Designing a minibinder for a DUF3859 domain

The target is a DUF3859 domain-containing protein from Xanthocytophaga.

Target sequence: MNLYRRIKRLLLIEKEFTVALGEYGILDINLQSDDYVKIIDTTLLNGYRHEAKDKYDPAFLNNTDQIKAEIGTSFGISFYFLVNNSHREVDIEVTLRILHPEMTNPLTRMSATSQTDTFIYTTPYYQYMHVTFEHEYELVKGQWTFQVWKNSELVIEKIFEII

Starting binder sequence: MRYDYAARNFKRMVVIELEDGTRIFIFINDDDVQVKVMKDGRSYSLEADPSDIEKIISFLREVLE

Folding the sequences together gives this model.
């Protein structure tokens, strides 16, 4: 039995952190809500992104990885970080990446296949990352991939199909 | 395209996974407790005062049936 327990323990090497997918699918997002702060970023196709103000908790309506290509559709994931065997608060740097089919903003002629952002969060935390289609040029059918990276390691990957 | 990010920190987070794949999250802060249940491809959520134990138990009983 000791050899079996050693093999099982080696395969289940206890990590310092737990990082895992929470929810995924269609979200109910009130685009006119002031629960988000707009952040200007000229490297993005539309020149901005949004971050939620304090204590905002968006709701998932439907757990699906099949997303209709329609203006106003909101979809994405949530995920969580916590420190194993501790209530210790630790600041964690994560890189969030979204890969998508090529799309081109007709006004700026800028093209993109991805977006990448890096954040520092204090554990334990629960995080949402989601996208809302706003313009016709964004309605490109194909595969979208949501990724979370920690220290150059891919720790979460969720794939959606835009149909 | 609108990219949105939201994060919420907690004093404690407890995650319980049942044998059938159901996951129960308990998020604890000084002033509130949030309970999420992910079961059969659906998510259920309750936000309650930490002292309202009956509300929390009633929610879990109804969802987990």
């Amino acid at each position: 039995m000791n050899l079996y327990r050693r093999i099982k323990r080696l395969l289940l090497i206890e990590k310092e952190f737990t990082v895992a997918l929470g929810e995924y699918g269609i979200l109910d997002i009130n685009l006119q809500s002031d629960d988000y702060v707009k952040i200007i970023d000229t490297t993005l196709l539309n020149g901005y992104r949004h971050e939620a103000k304090d204590k905002y908790d968006p709701a998932f309506l439907n757990n699906t990885d099949q997303i209709k290509a329609e203006i106003g559709t909101s979809f994405g994931i949530s995920f969580y970080f916590l420190v194993n065997n501790s209530h210790r608060e630790v600041d964690i740097e994560v890189t969030l990446r979204i890969l998508h089919p090529e799309m081109t903003n007709p006004l700026t002629r800028m093209s993109a296949t991805s977006q990448t952002d890096t954040f520092i969060y204090t554990t334990p935390y629960y995080q949402y990352m989601h996208v809302t289609f706003e313009h016709e040029y964004e309605l490109v059918k194909g595969q979208w991939t949501f990724q979370v990276w920690k220290n150059s390691e891919l720790v979460i990957e969720k794939i959606f199909e835009i149909i | 395209m609108r990219y949105d990010y939201a994060a919420r920190n907690f004093k404690r987070m407890v995650v319980i996974e049942l044998e059938d794949g159901t996951r129960i999250f308990i998020f604890i802060n000084d002033d509130d407790v949030q309970v999420k249940v992910m079961k059969d491809g659906r998510s259920y959520s309750l936000e309650a005062d930490p002292s309202d134990i009956e509300k929390i138990i009633s929610f879990l009983r109804e969802v987990l049936e």

All structures and binding effects described here are predicted by computation, and none has been measured.

Q: What does R2Q+M13A+R23P do to the starting binder?

A: Predicted binding is sharply reduced, and the variant cannot be placed reliably on the target. In the starting binder, R2 on the first strand touches target L31, H50 and E134, M13 on the second lies against target Y80, L82, P124 and Y125, and R23 on the third hydrogen-bonds to the target backbone at L21 and G22. Lost charge, lost bulk and a strand-disrupting proline could each contribute.

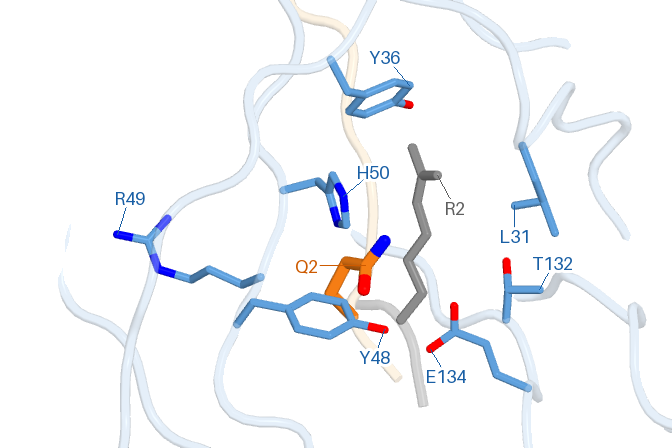
Binder R2Q, overlaid on the earlier pose near target L31, H50 and E134, with the old side chain gray, the new one orange and target residues blue. Here and below, any dashes link polar atoms that lie close in one sampled model; only those that persist from model to model count as bonds in the text.

Q: How does Y3Q+F27L+K36Q compare with the starting design?

A: It ranks far lower, with no trustworthy bound structure. The substitutions remove the binder's Y3 ring from target I98, Q115 and V131, shrink its third-strand F27 beside target Y126, and neutralize its fourth-strand K36, which forms salt bridges with target E23 and D57. Their separate effects are unknown.

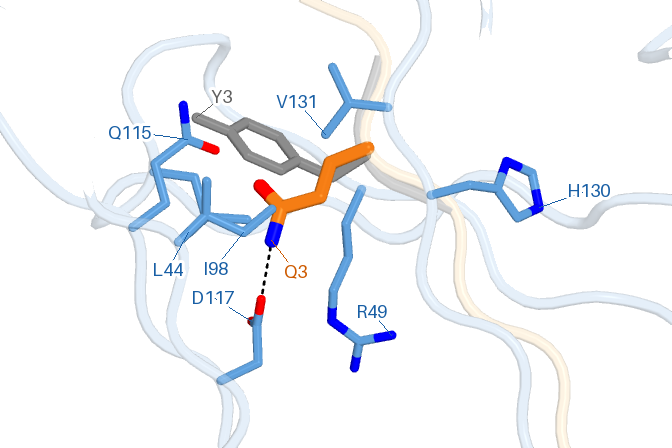
Binder Y3Q with target I98, Q115 and V131.

Q: What comes of R23K alone?

A: It is predicted to boost binding and becomes the current lead. The binder's arginine hydrogen-bonds to the target backbone at L21 and G22, whereas lysine only grazes L21. Those bonds appear dispensable, though the contacts do not explain the gain.

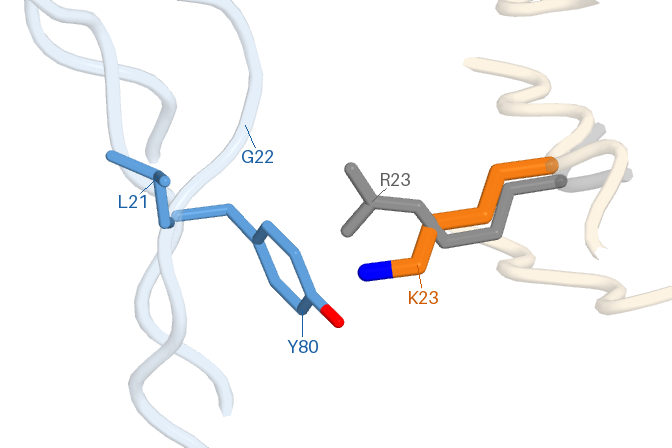
Binder R23K with target L21, G22 and Y80.

Q: What is the effect of Y3F+G41M?

A: Predicted binding is essentially unchanged, so neither substitution is kept. Binder F3 stays against target I98 and V131 but has no hydroxyl to bond with Q115. In a binder loop, M41 adds side-chain contact with target N63. Unless the effects cancel, neither difference seems to matter much.

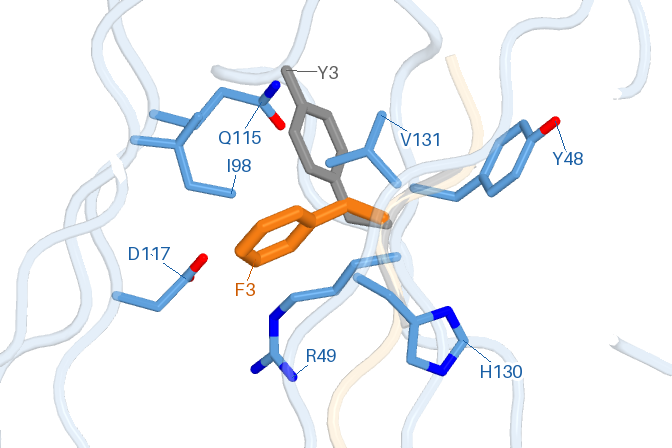
Binder Y3F with target I98, Q115 and V131.

Q: How does the binder fare with R2T+N9F?

A: It is a much poorer predicted binder. Its T2 still reaches target E134 but loses arginine's hydrogen bond to the L31 backbone, and neighboring Y3 loses its backbone pairing with target H50. At the far end of the strand, F9 meets target E89 and P124 where asparagine touched Y125. Disturbed strand pairing may be the cost, though either substitution could be responsible.

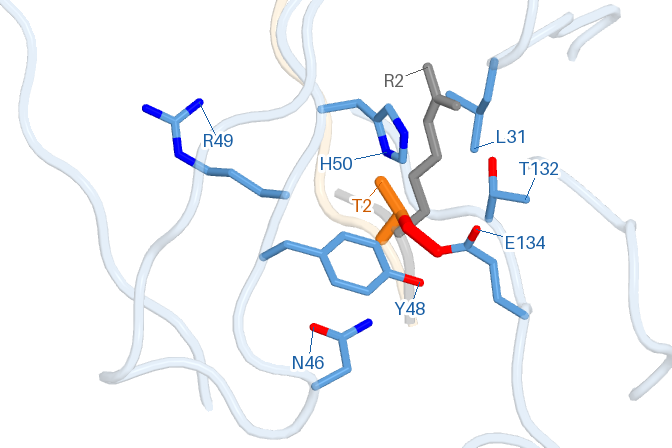
Binder R2T with target L31, H50 and E134.

Q: What happens with Y5I+A6P, midway along the first strand?

A: The variant ranks lower and is set aside. Binder I5 still touches target L96, F119 and M129, but tyrosine's hydrogen bonds to Q115 and D117 disappear, as does the backbone pairing with H50 and A52. Binder P6 gains contact with target A52 and Y56, yet proline has no backbone NH to donate, which probably suits a paired strand badly.

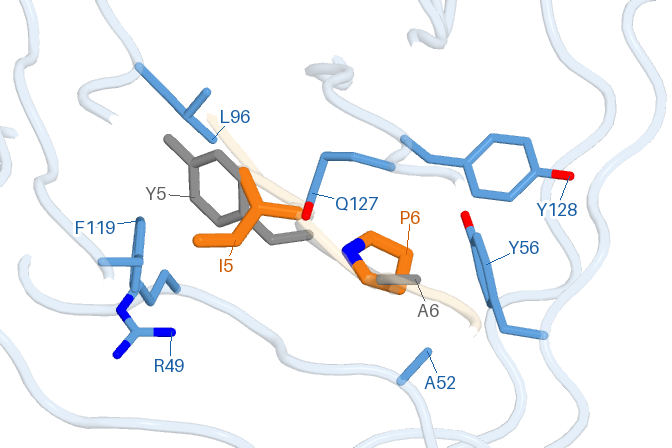
Binder Y5I and A6P with target A52, Y56, L96, F119 and Y128.

Q: And with Y5H+F10M?

A: Predicted binding is much weaker. Binder H5 keeps the backbone pairing but no longer reaches target Q115, D117 or M129. In the following loop, M10 keeps its backbone bond to target P124 and adds contact with P124 and Y125. A polar ring may sit poorly beside target L96 and F119, but its effect cannot be separated from the methionine's.

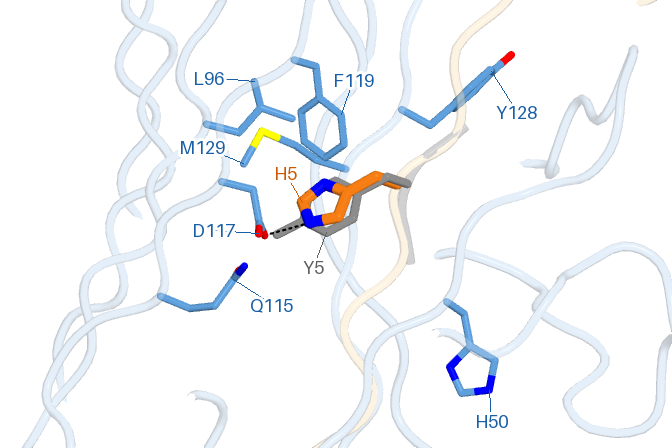
Binder Y5H with target L96, Q115, D117, F119 and M129.

Q: Where does R12E+M13I+F27L rank?

A: It ranks higher, and all three substitutions pass into the current lead. On the binder's second strand, E12 has only faint contact with target H87, while I13 stays against L82, P124 and Y125 and gains a backbone hydrogen bond to H87. Binder L27 touches target Y126, as phenylalanine did, and N9 now bonds to the target backbone at T122. Isoleucine favors strands and may help set this geometry, but the credit belongs to the group.

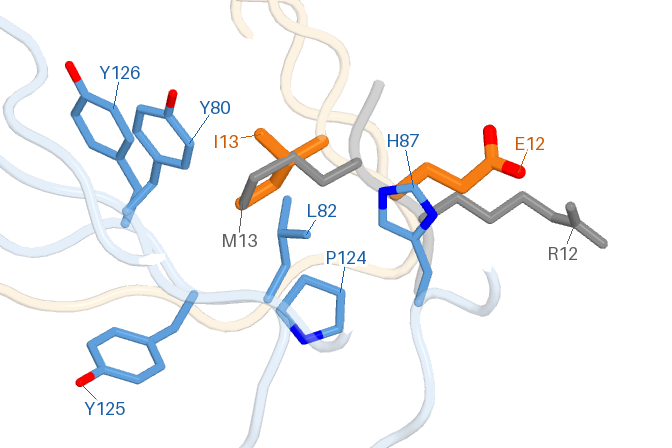
Binder M13I and R12E with target L82, H87, P124 and Y125.

Q: What does N9V+K36V do?

A: It is predicted to diminish binding greatly, and no dependable pose emerges. In the current lead, binder N9 hydrogen-bonds to the target backbone at T122, T123 and P124, while K36 touches target E23 and Y126 and bonds to Y128. Valine's short, nonpolar side chain can make none of these hydrogen bonds, a plausible reason for the loss.

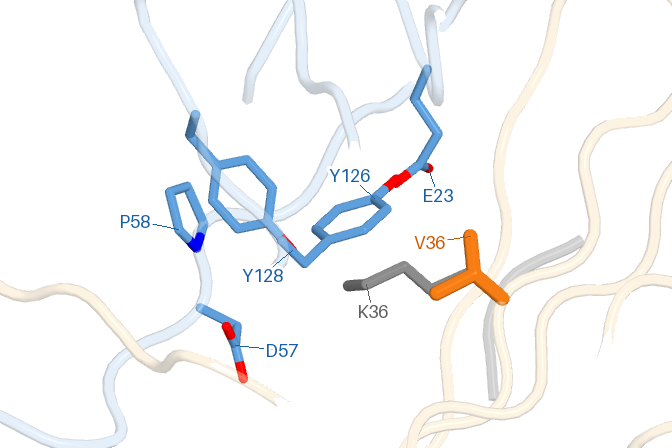
Binder K36V, overlaid on the earlier pose near target E23, D57, Y126 and Y128.

Q: How does M1S+F10Y turn out?

A: This variant ranks far below the current lead. The binder's N-terminal methionine nestles against target M103, V131, E138 and W144, whereas serine touches Y48 instead, and adjacent R2 loses contact with target L31 and H50. Binder Y10 makes the same contacts as phenylalanine, so losing a hydrophobic anchor at position 1 is the likelier cause.

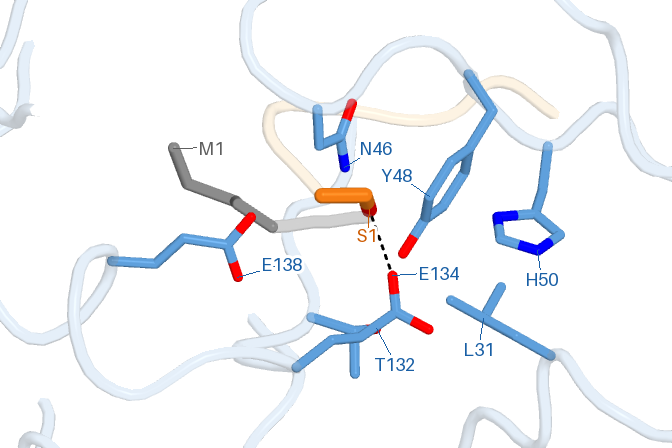
Binder M1S with target N46, Y48, E134 and E138.

Q: What about N9K on its own?

A: Predicted binding is about the same, and asparagine stays. Binder K9 gives up the hydrogen bonds to the target's T122–P124 backbone but forms a salt bridge with E89. One polar interaction seems able to stand in for another here.

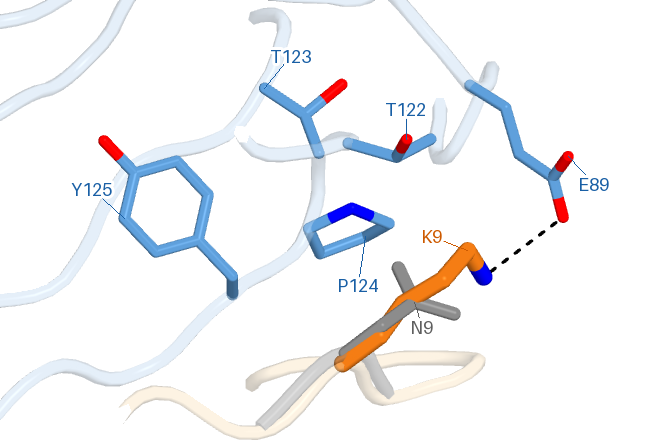
Binder N9K with target E89, T122, T123 and P124.

Q: What follows from M38N, on the fourth strand?

A: Predicted binding is reduced. Binder M38 spans target E23, Y24 and N63, while the shorter asparagine only hydrogen-bonds to the G22 backbone. Binder S43 also loses its backbone bond with target L61. As this substitution stands alone, it suggests that methionine's broad contact is worth more than the new polar bond.

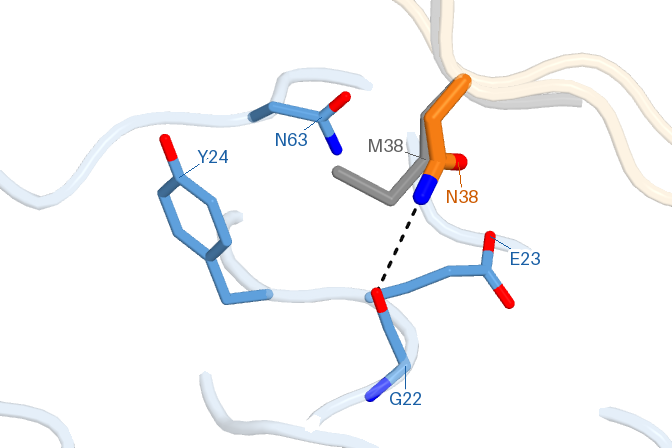
Binder M38N with target G22, E23, Y24 and N63.

Q: What does Y3V+D4V bring to the first strand?

A: The result is a better predicted binder, which takes over as the current lead. Binder V3 loses contact with target I98 and V131 but keeps its backbone pairing with H50. Binder V4 meets target Y36 and H130 just as aspartate did, and K36 regains a salt bridge with target E23. Valine's preference for strands, or removing a charge beside aromatic rings, may explain the gain. Position 3 evidently needs no ring.

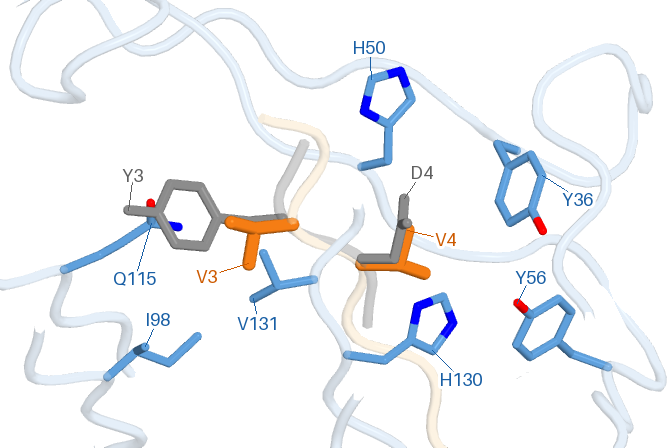
Binder Y3V and D4V with target Y36, H50, Q115 and H130.

Q: How does Y5A+R42Q compare?

A: It ranks about level and is not carried forward. Binder A5 touches only target F119, losing tyrosine's other contacts and the pairing with H50 and A52. On the fifth strand, Q42 keeps the backbone bond to target N63. The contacts do not explain the tie, which cautions against blaming the earlier position 5 results simply on losing tyrosine.

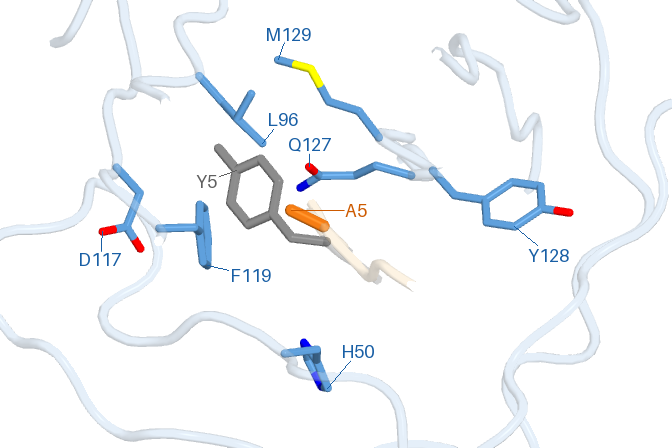
Binder Y5A with target L96, D117, F119 and M129.

Q: What is the outcome of F25L+R42T?

A: Predicted binding hardly changes, and the current lead stands. On the third strand, binder L25 keeps contact with target Y80 and trades G22 for Y126. Binder T42 loses the backbone bond to target N63, while K23 gains a hydrogen bond to target Y80. Gains and losses may balance, and leucine seems an adequate hydrophobic partner for these tyrosines.

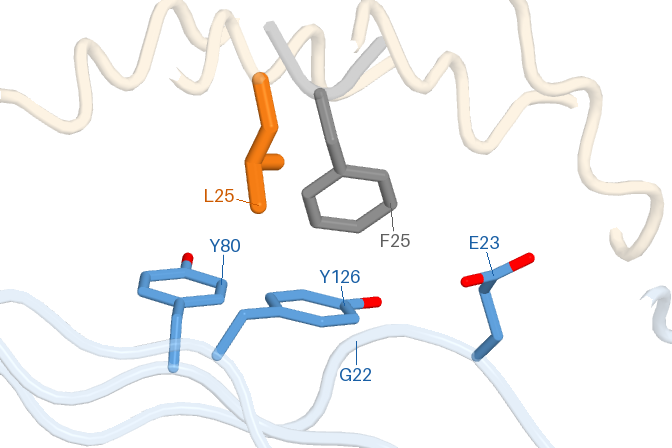
Binder F25L with target G22, Y80 and Y126.

Q: What happens with Y5I+A6F+R8A?

A: Predicted binding is weaker. Binder I5 loses the hydrogen bonds to target D117 and A52, F6 adds contact with target D54, and A8 no longer reaches target K55. Binder N9 also loses its bonds to target T123 and P124. The three substitutions may together unsettle the first strand, but none is isolated.

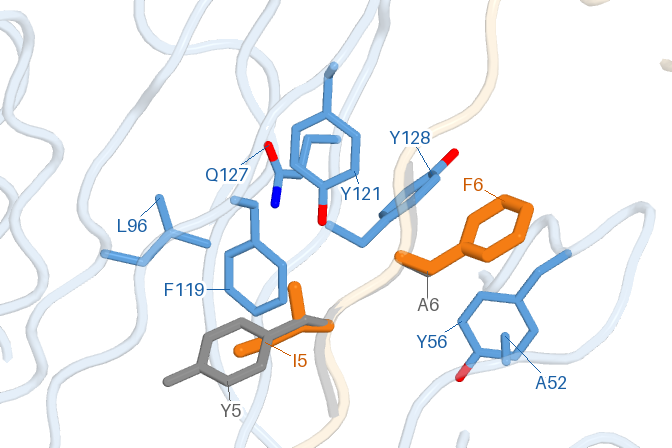
Binder Y5I and A6F with target A52, Y56, L96 and F119.

Q: How does A7E+K36Q fare?

A: It is predicted to diminish binding substantially. Binder E7 puts a charge beside target Y121 and loses contact with Q127. Binder Q36 hydrogen-bonds to target D57, Y126 and Y128 but cannot form lysine's salt bridges with E23 and D57. Each variant that replaces K36 ranks far lower, which suggests its charge matters, although each carries other substitutions too.

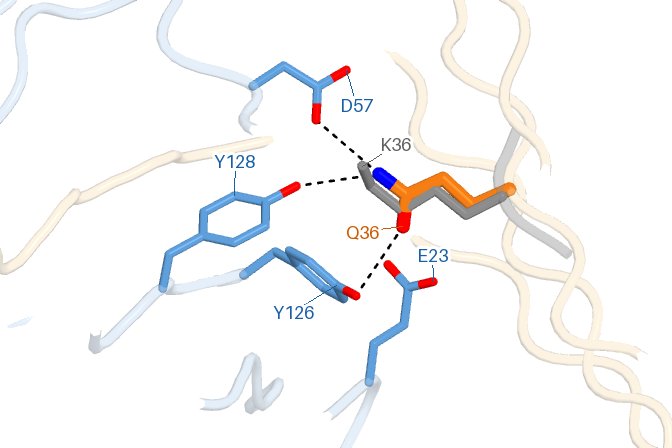
Binder K36Q with target E23, D57, Y126 and Y128.

Q: What does Y5R+K11V do?

A: It makes a poorer predicted binder. Binder R5 forms salt bridges with target E51 and D117, but it comes close to the positive R49 and loses contact with M129. Binder position 11, on the second strand, only skims target H87 and P124 with either side chain. Repulsion, or the cost of placing a charge beside target L96 and F119, may outweigh the salt bridges.

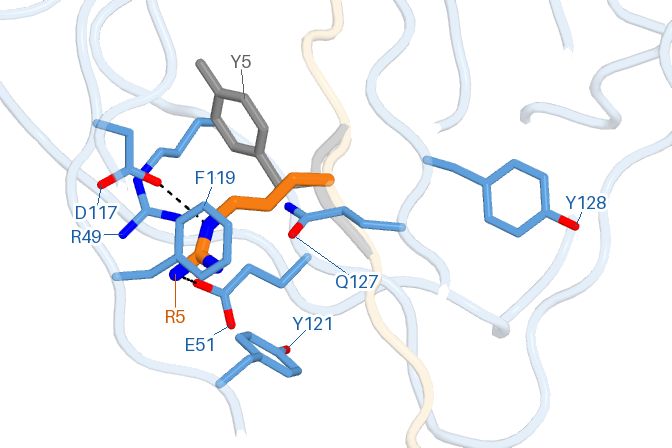
Binder Y5R with target R49, E51, D117 and F119.

Q: What is the effect of E12A+V15P, on the second strand?

A: Predicted binding is improved, and both substitutions are kept. Binder A12 still touches target H87, and P15 rests against target Y80 as valine did. Elsewhere, binder S45 loses a hydrogen bond to target D57, and binder E47 comes near that same negative charge. The contacts offer no clear reason for the gain.

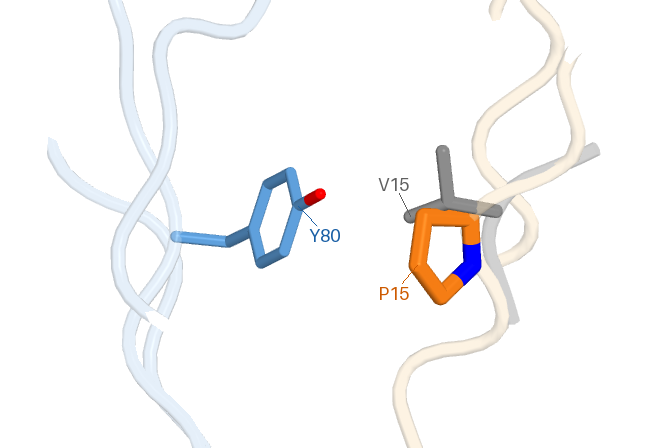
Binder V15P with target Y80.

Q: Which design ranks highest overall?

A: The one produced by that step, which ranks far higher than the start and has a confidently predicted interface. It carries Y3V+D4V+R12A+M13I+V15P+R23K+F27L.

Final binder sequence: MRVVYAARNFKAIVPIELEDGTKIFILINDDDVQVKVMKDGRSYSLEADPSDIEKIISFLREVLE

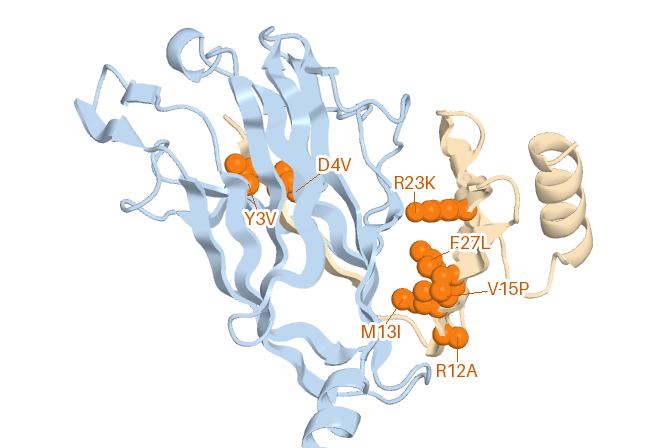
The final complex, with the target pale blue, the binder pale orange and side chains that differ from the start as orange spheres.

Q: What does this target want from a binder?

A: The predictions favor an extended first strand whose backbone pairs with target H50 and A52 on one side and Y126, Y128, H130 and T132 on the other. Along the binder, they favor hydrophobic M1 against target V131 and W144, R2 beside target E134, valines at 3 and 4, and alanines at 6 and 7. Position 5 does best with tyrosine or alanine, and position 9 with a polar residue such as asparagine or lysine.

Beyond that strand, they favor hydrophobic side chains at binder positions 13, 15, 25 and 27, facing target Y80, L82, Y125 and Y126. Lysine outranks arginine at 23, positive K36 suits target E23 and D57, and long M38 covers target E23, Y24 and N63.

The clearest substitution to avoid is M38N, which reduces predicted binding by itself. Evidence from combined substitutions also argues against replacing binder M1, R2, F10 or K36, against isoleucine, histidine or arginine at 5, against proline at 6 or glutamate at 7, and against hydrophobic residues at 9.